Reshaping a minibinder against a PTS EIIB domain

The starting design was a minibinder of 79 residues that laid three helices against its target, a PTS EIIB type-3 domain-containing protein from Eubacteriales. Every structure here was predicted by computer, and every outcome was calculated from the modelled interface rather than measured.

Target sequence: MKIYLFCSGGFSTSLLANKMSEAYKDKGRSDVTVEAMDFGSLDSVIEEADVIVLAPQIAWAKEQVEEDYPGKKVYLLTIQEFGSMDGNMIVEKIEKGE

Starting design: SRSRLVRLYEKAQETNPENSEEMERLIEELRELLAQLADDDDDDDGGGDRADRIAVLEELLDEMERDLKELEDAVRAAS

Predicted complex (target, then binder):
């Protein structure tokens, strides 16, 4: 399962992606990859992406991504969720299908 | 990738022209959260994690403010 965490830039998104990856490994899910990606590169990874996670910088994009790629799971992080840097909480949100 | 971001924002503005006001509200929410975390410094006896969160949120704030200005300027120039 491939998860891409999209932002407009910044190293903090990579840090959160690493924390999510660690949380999946702690659950025994070494089959899950989480990668930070610039939103402008969405087209290069969309075919392999199973889950799209949007950082708050691009909150305006959620509806457009859902419209353009209706078969993809799309999650928008709130400012509190992003700022918590809590990979376990975000992984639980994805696994619940919220 | 910046030109693609601008095009996506332009399309989003056609569907929801209030995006800039919504993003401004998110920016204000972020400022309030940063003020909360700064206030917690008085109570902090395990503060490494809090400092990391503050740095992340400060970077996010800077990015959101710059991006919104750039995207709005691009939309005005295209109209």
């Amino acid at each position: 399962m491939k998860i891409y965490l999209f932002c407009s830039g910044g190293f903090s998104t990579s840090l959160l992606a690493n924390k999510m990856s660690e949380a999946y490994k702690d659950k025994g899910r070494s089959d899950v990859t989480v990668e930070a990606m610039d939103f402008g590169s969405l087209d290069s990874v969309i075919e392999e992406a199973d889950v799209i996670v949007l950082a708050p910088q691009i909150a305006w994009a959620k509806e457009q991504v859902e419209e353009d790629y209706p078969g993809k799971k799309v999650y928008l992080l709130t400012i509190q969720e992003f700022g918590s840097m809590d990979g376990n909480m975000i992984v639980e949100k994805i696994e619940k299908g919220e | 990738s910046r030109s693609r971001l601008v095009r996506l924002y332009e399309k989003a503005q056609e569907t929801n022209p209030e995006n800039s006001e919504e993003m401004e509200r998110l920016i204000e929410e972020l400022r309030e959260l940063l003020a909360q975390l700064a206030d917690d410094d008085d109570d902090d006896d395990g503060g490494g994690d809090r400092a990391d969160r503050i740095a992340v949120l400060e970077e996010l704030l800077d990015e959101m403010e710059r991006d919104l200005k750039e995207l709005e300027d691009a939309v005005r120039a295209a109209s």

The binder's first helix lay across the target's Phe39 and Trp60, with a salt bridge from its Lys11 to target Asp68. The second reached from target Trp60 to Ile79 and Gln80. The third ran past target Ser8 to Ser12, Pro56 and Gln57, and Phe82 to Met85. Each variant was made from, and compared with, the best design so far, called the template. All substitutions were in the binder.

The first variant, Y9W+M64Y, was predicted to be harmful. Binder Trp9 rested on target Trp60 as the tyrosine had, and Tyr64 added hydrogen bonds to the backbone of target Pro56 and Gln57. Elsewhere, the binder lost its Lys11 salt bridge and the contact of Asn19 with target Trp60, which may have outweighed the gains.

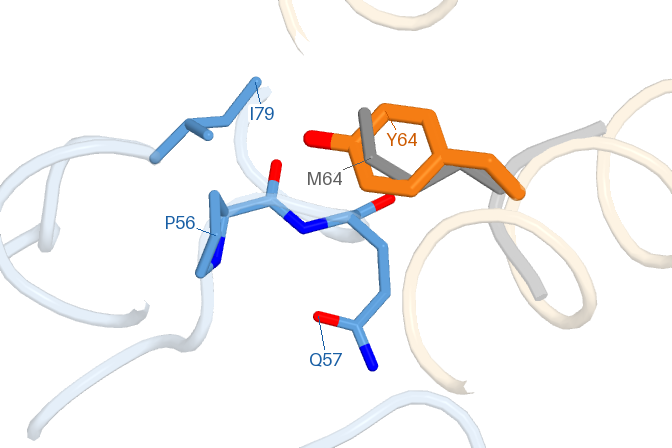
M64Y beside target Pro56, Gln57 and Ile79, with the old side chain in gray, the new one in orange and target residues in blue. Each close-up shows one of several predicted models, with close polar atoms joined by dashes; the description keeps to bonds found in a majority of the models.

N19L+D52Q+V75A was predicted to be harmless, leaving the template unchanged. Binder Leu19 took over the asparagine's contact with target Trp60, Gln52 only grazed the target, and position 75 stayed clear of it. New hydrogen bonds to the backbone of target Gly10 and Ser12 came with the loss of one to Asp38, perhaps an even trade.

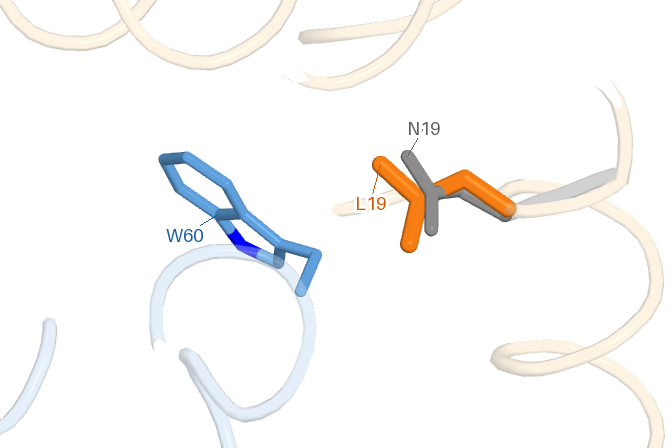
N19L next to target Trp60.

For Y9I+V56H, the predicted effect was harmful. Binder Ile9 still met target Trp60, while His56 kept the valine's neighbours and hydrogen-bonded to the backbone of target Ser12 and Phe82. However, binder Met23 and Leu71 came away from Trp60 and the Lys11 salt bridge broke, suggesting that local gains were paid for elsewhere.

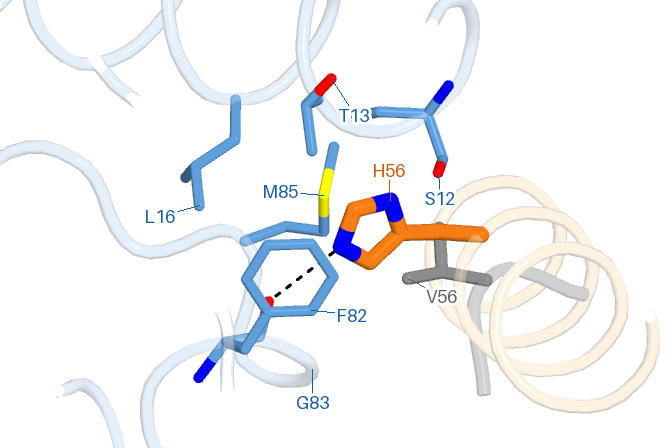
V56H among target residues including Ser12, Phe82 and Met85.

The variant K11N+L26Y+D67S was predicted to be harmful. Binder Tyr26 reached target Ala59 as well as Ile79, but the short, neutral Asn11 gave up the salt bridge to target Asp68, and Ser67 lost the aspartate's hydrogen bond to target Ser8. Those polar links were plausibly worth more than the added packing.

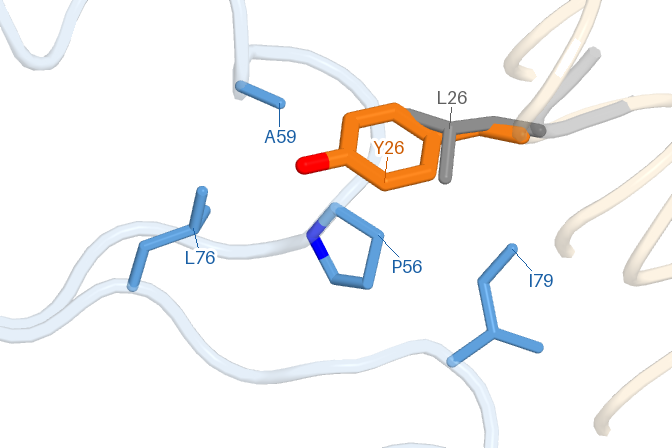
L26Y with target Pro56, Ala59, Leu76 and Ile79.

Next came L30T+D52L+E63Q, which was predicted to be helpful. In the binder's third helix, Leu52 settled against target Leu15, a hydrophobic partner the aspartate had left unused. Gln63 kept the hydrogen bond to target Gln57 and added one to the backbone of Gly9; an amide, unlike a carboxylate, can donate as well as accept. In the second helix, Thr30 largely let go of target Ile79. The gain probably arose in the third helix, though no substitution was tested alone. All three entered the template.

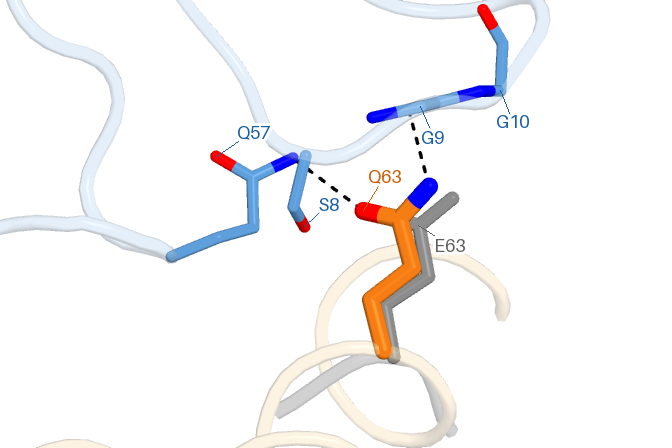
E63Q near target Ser8, Gly9, Gly10 and Gln57.

On this new template, R4H+R53H was predicted to be harmless and was not adopted. Binder His4 replaced a salt bridge to target Asp43 with a hydrogen bond. His53 left target Gly83 but stayed on Ser84 and bonded to its backbone. Neither arginine seemed essential when another polar side chain could stand in.

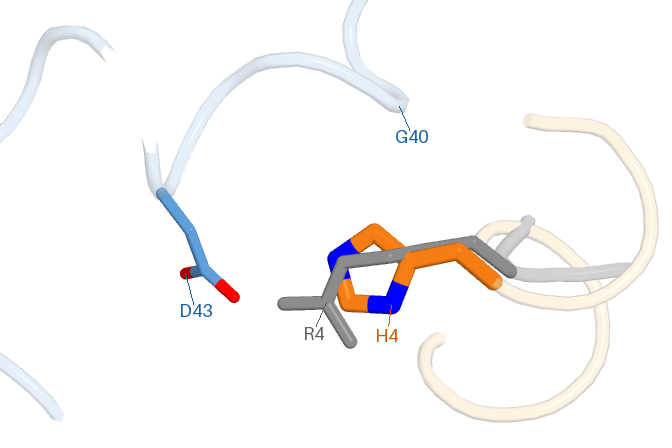
R4H beside target Gly40 and Asp43.

The pair N19I+L26M came out as harmless in the prediction, and the template stood. Binder Ile19 remained on target Trp60, and the flexible Met26 extended from target Ile79 to Pro56 and Ala59. That may have been offset by losses nearby, including binder Ala12 against target Trp60 and a hydrogen bond from binder Thr15 to target Gln64.

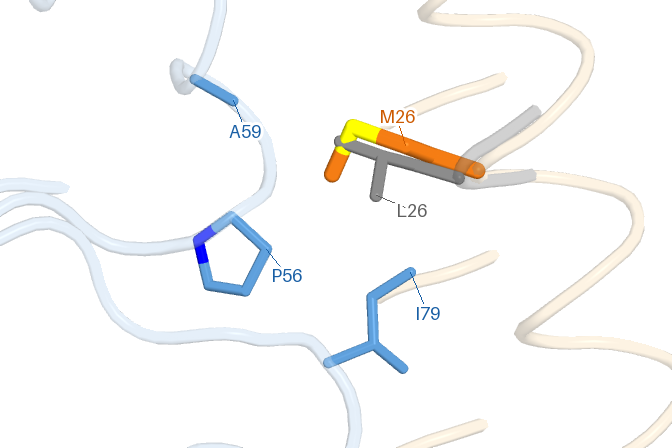
L26M with target Pro56, Ala59 and Ile79.

L57A+L60K was predicted to be severely harmful. The variant could not be placed reliably on the target, so its contacts were unknown. In the template, binder Leu57 covered target Gly83 and Leu60 lay against target Pro56 and Gln57. Shrinking one leucine and putting a charge in place of the other likely spoiled the third helix's hydrophobic face.

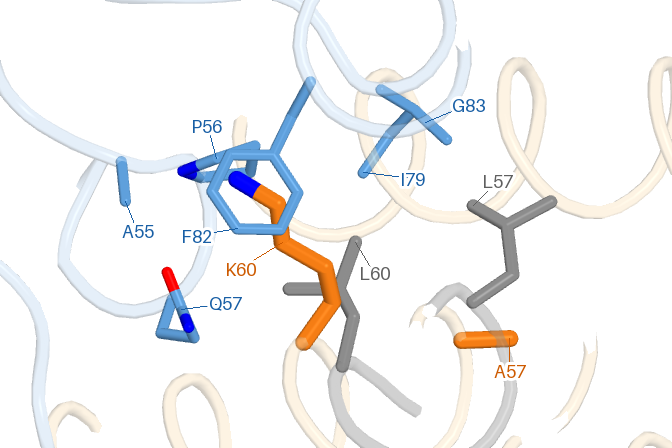
L57A+L60K laid onto the template's pose, near target residues including Pro56, Gln57, Phe82 and Gly83.

With R2N+K11L+L33F, the change was predicted to be harmful. Binder Asn2 only brushed the target, and Phe33 met target Gln80 just as the leucine had. Leu11 could not pair with target Asp68 and scarcely reached Gln64, while binder Ala12, Thr15 and Met23 also lost contacts. Removing the lysine was again a plausible cause.

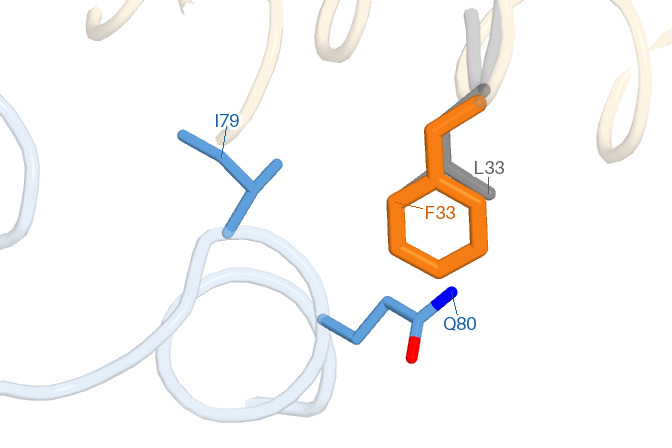
L33F beside target Ile79 and Gln80.

The prediction for M23K+L52Y+E59Y was that it would be very harmful. No trustworthy binding arrangement emerged, leaving only the old contacts as clues. Binder Met23 had nestled against target Gln57, Ala59 and Trp60, and Leu52 against target Leu15. Binder Glu59 had hydrogen-bonded to the backbone of target Phe11 and Ser12 at the start of a helix, a classic site for a carboxylate. Burying a lysine, losing that carboxylate or adding bulky rings could each have been responsible.

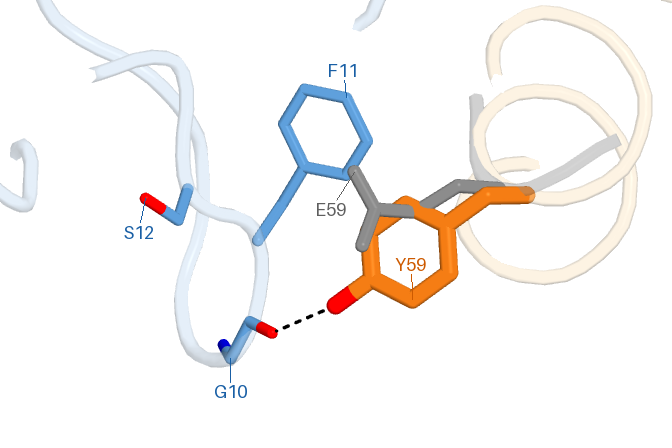
E59Y with target Gly10, Phe11 and Ser12.

Y9M+N19Y+L71E was predicted to be harmful. All three binder positions had touched target Trp60; Met9 and Tyr19 still did, but the charged Glu71 did not, and Ala12 came away too. Target Asp68 switched partners from binder Lys11 to Arg4, and binder Thr15 lost its bond to target Gln64. Thinner cover around the tryptophan may have contributed.

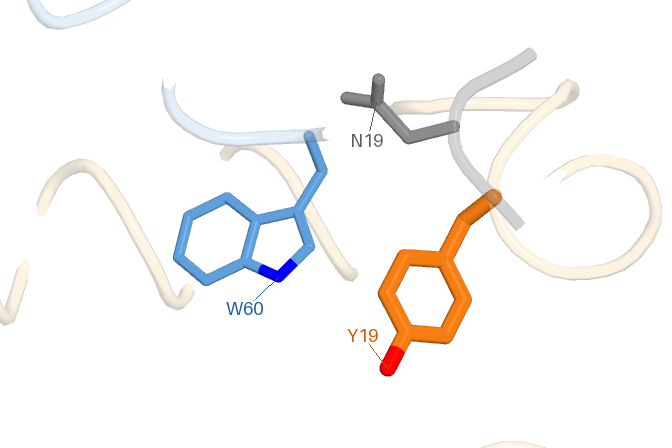
N19Y next to target Trp60.

The substitutions L52E+Q63D were predicted to be harmless but were not carried forward. Binder Glu52 stayed against target Leu15 and added a salt bridge to target Lys19, whereas the shorter Asp63 lost the hydrogen bonds to target Gly9 and Gln57. The two effects may have cancelled.

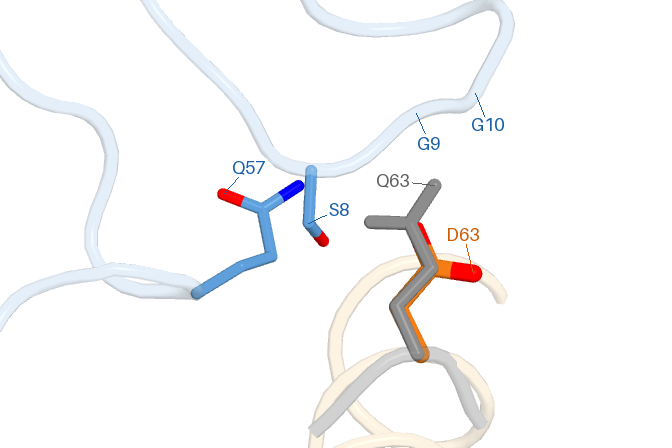
Q63D near target Ser8, Gly9, Gly10 and Gln57.

Then came S1R+K11Q, predicted to be harmful. Binder Arg1 lost the serine's hydrogen bond to target Asp38, and Gln11 still leaned on target Gln64 but made no salt bridge to Asp68. This suggested that the lysine's charge mattered beyond its packing, although the change at position 1 could have shared the blame.

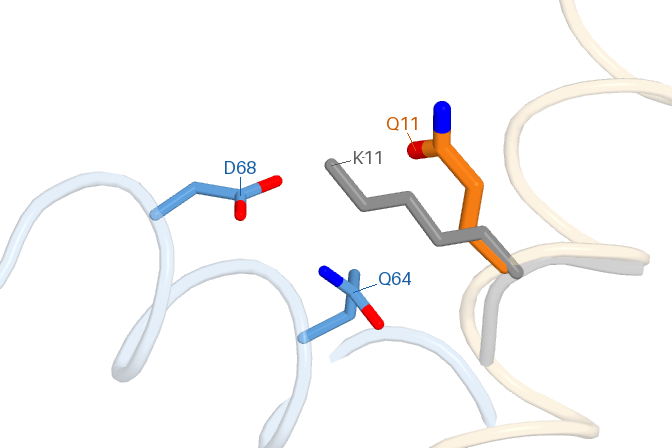
K11Q beside target Gln64 and Asp68.

L8W+R53K was predicted to be helpful. In the binder's first helix, Leu8 had touched target Phe39 and Trp60. The broad ring of Trp8 kept both and also reached target Leu42, Gln64, Val65, Asp68 and Tyr69. Binder Lys53 held target Ser84 but not Gly83, Leu52 picked up target Met85, and Arg4 lost its salt bridge to target Asp43. Filling a roomy, largely hydrophobic hollow with tryptophan seemed the likeliest explanation, though it was not isolated. Both substitutions joined the template.

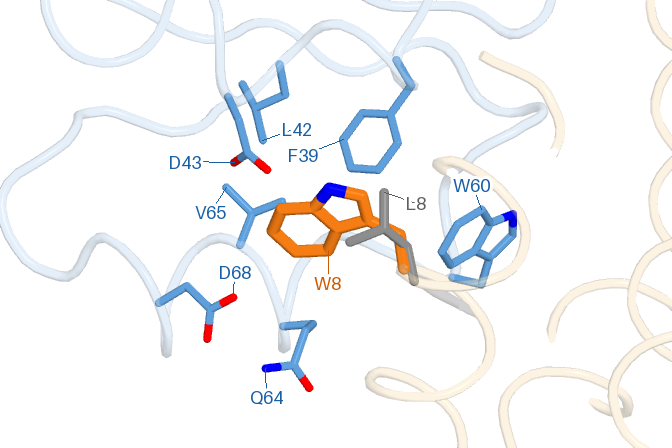
L8W among target residues including Phe39, Leu42, Trp60 and Val65.

Against that template, T15E+K53R was predicted to be harmful. Binder Thr15 had hydrogen-bonded to target Gln64 and Glu67, whereas Glu15 put a negative charge close to that same glutamate. Binder Arg53 regained target Gly83, but Asn19 lost a hydrogen bond to the backbone of target Trp60. Repulsion and the missing bonds probably accounted for the result.

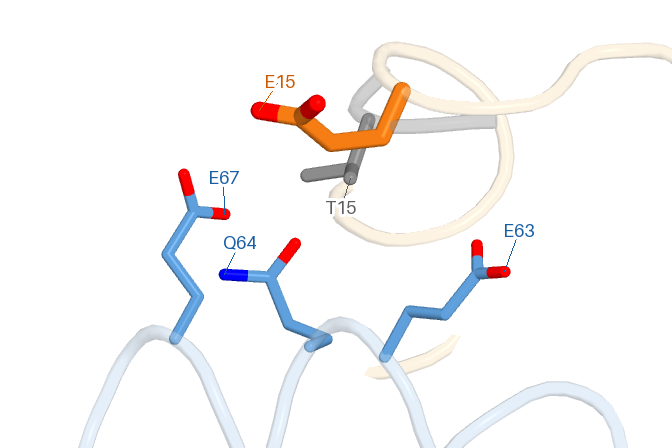
T15E with target Glu63, Gln64 and Glu67.

For N19V+D67E, the computed effect was harmful. Binder Val19 touched target Trp60 without the asparagine's bond to its backbone, and Glu67, despite keeping the charge, lost the bond to target Ser8. Binder Arg4 recovered its salt bridge, but Thr15 and Leu52 each lost a partner. Harmless variants of earlier templates had carried hydrophobic residues at position 19, so the cost may have lain at position 67, or in an Asn19 bond those templates lacked.

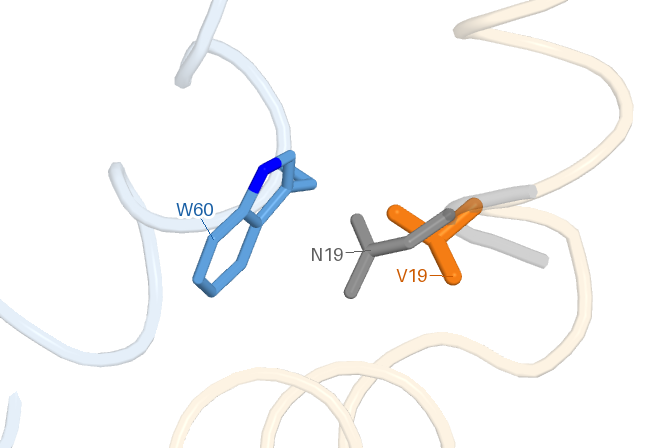
N19V next to target Trp60.

The best design overall carried L8W+L30T+D52L+R53K+E63Q. It was predicted to be far better than the start, with a confidently modelled interface.

Final design: SRSRLVRWYEKAQETNPENSEEMERLIEETRELLAQLADDDDDDDGGGDRALKIAVLEELLDQMERDLKELEDAVRAAS

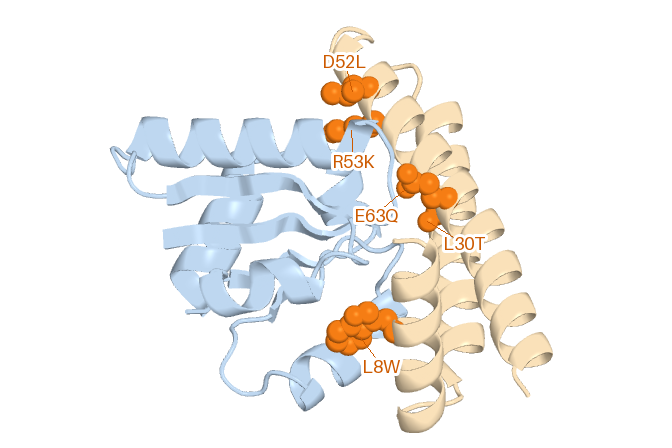
The whole final complex, with the target in pale blue, the binder in pale orange and side chains that differ from the start as orange spheres.

Taken together, the predictions favored a large aromatic residue at binder position 8, beside target Phe39 and Trp60, with binder Leu5, Tyr9, Ala12, Met23 and Leu71 surrounding that target tryptophan. Along the binder's third helix they favored hydrophobic side chains at 56, 57 and 60, and one at 52 long enough to reach target Leu15. The preferred polar links ran from binder Lys11 to target Asp68, Thr15 to target Gln64 and Glu67, Glu59 to target Phe11 and Ser12, Gln63 to target Gly9 and Gln57, and Asp67 to target Ser8.

Because substitutions always came in groups, these preferences remained inferences. The predictions argued against charges at binder positions 23, 60 and 71, an acid facing target Glu67, and any new contact bought at the expense of the Lys11 salt bridge or the cover around target Trp60.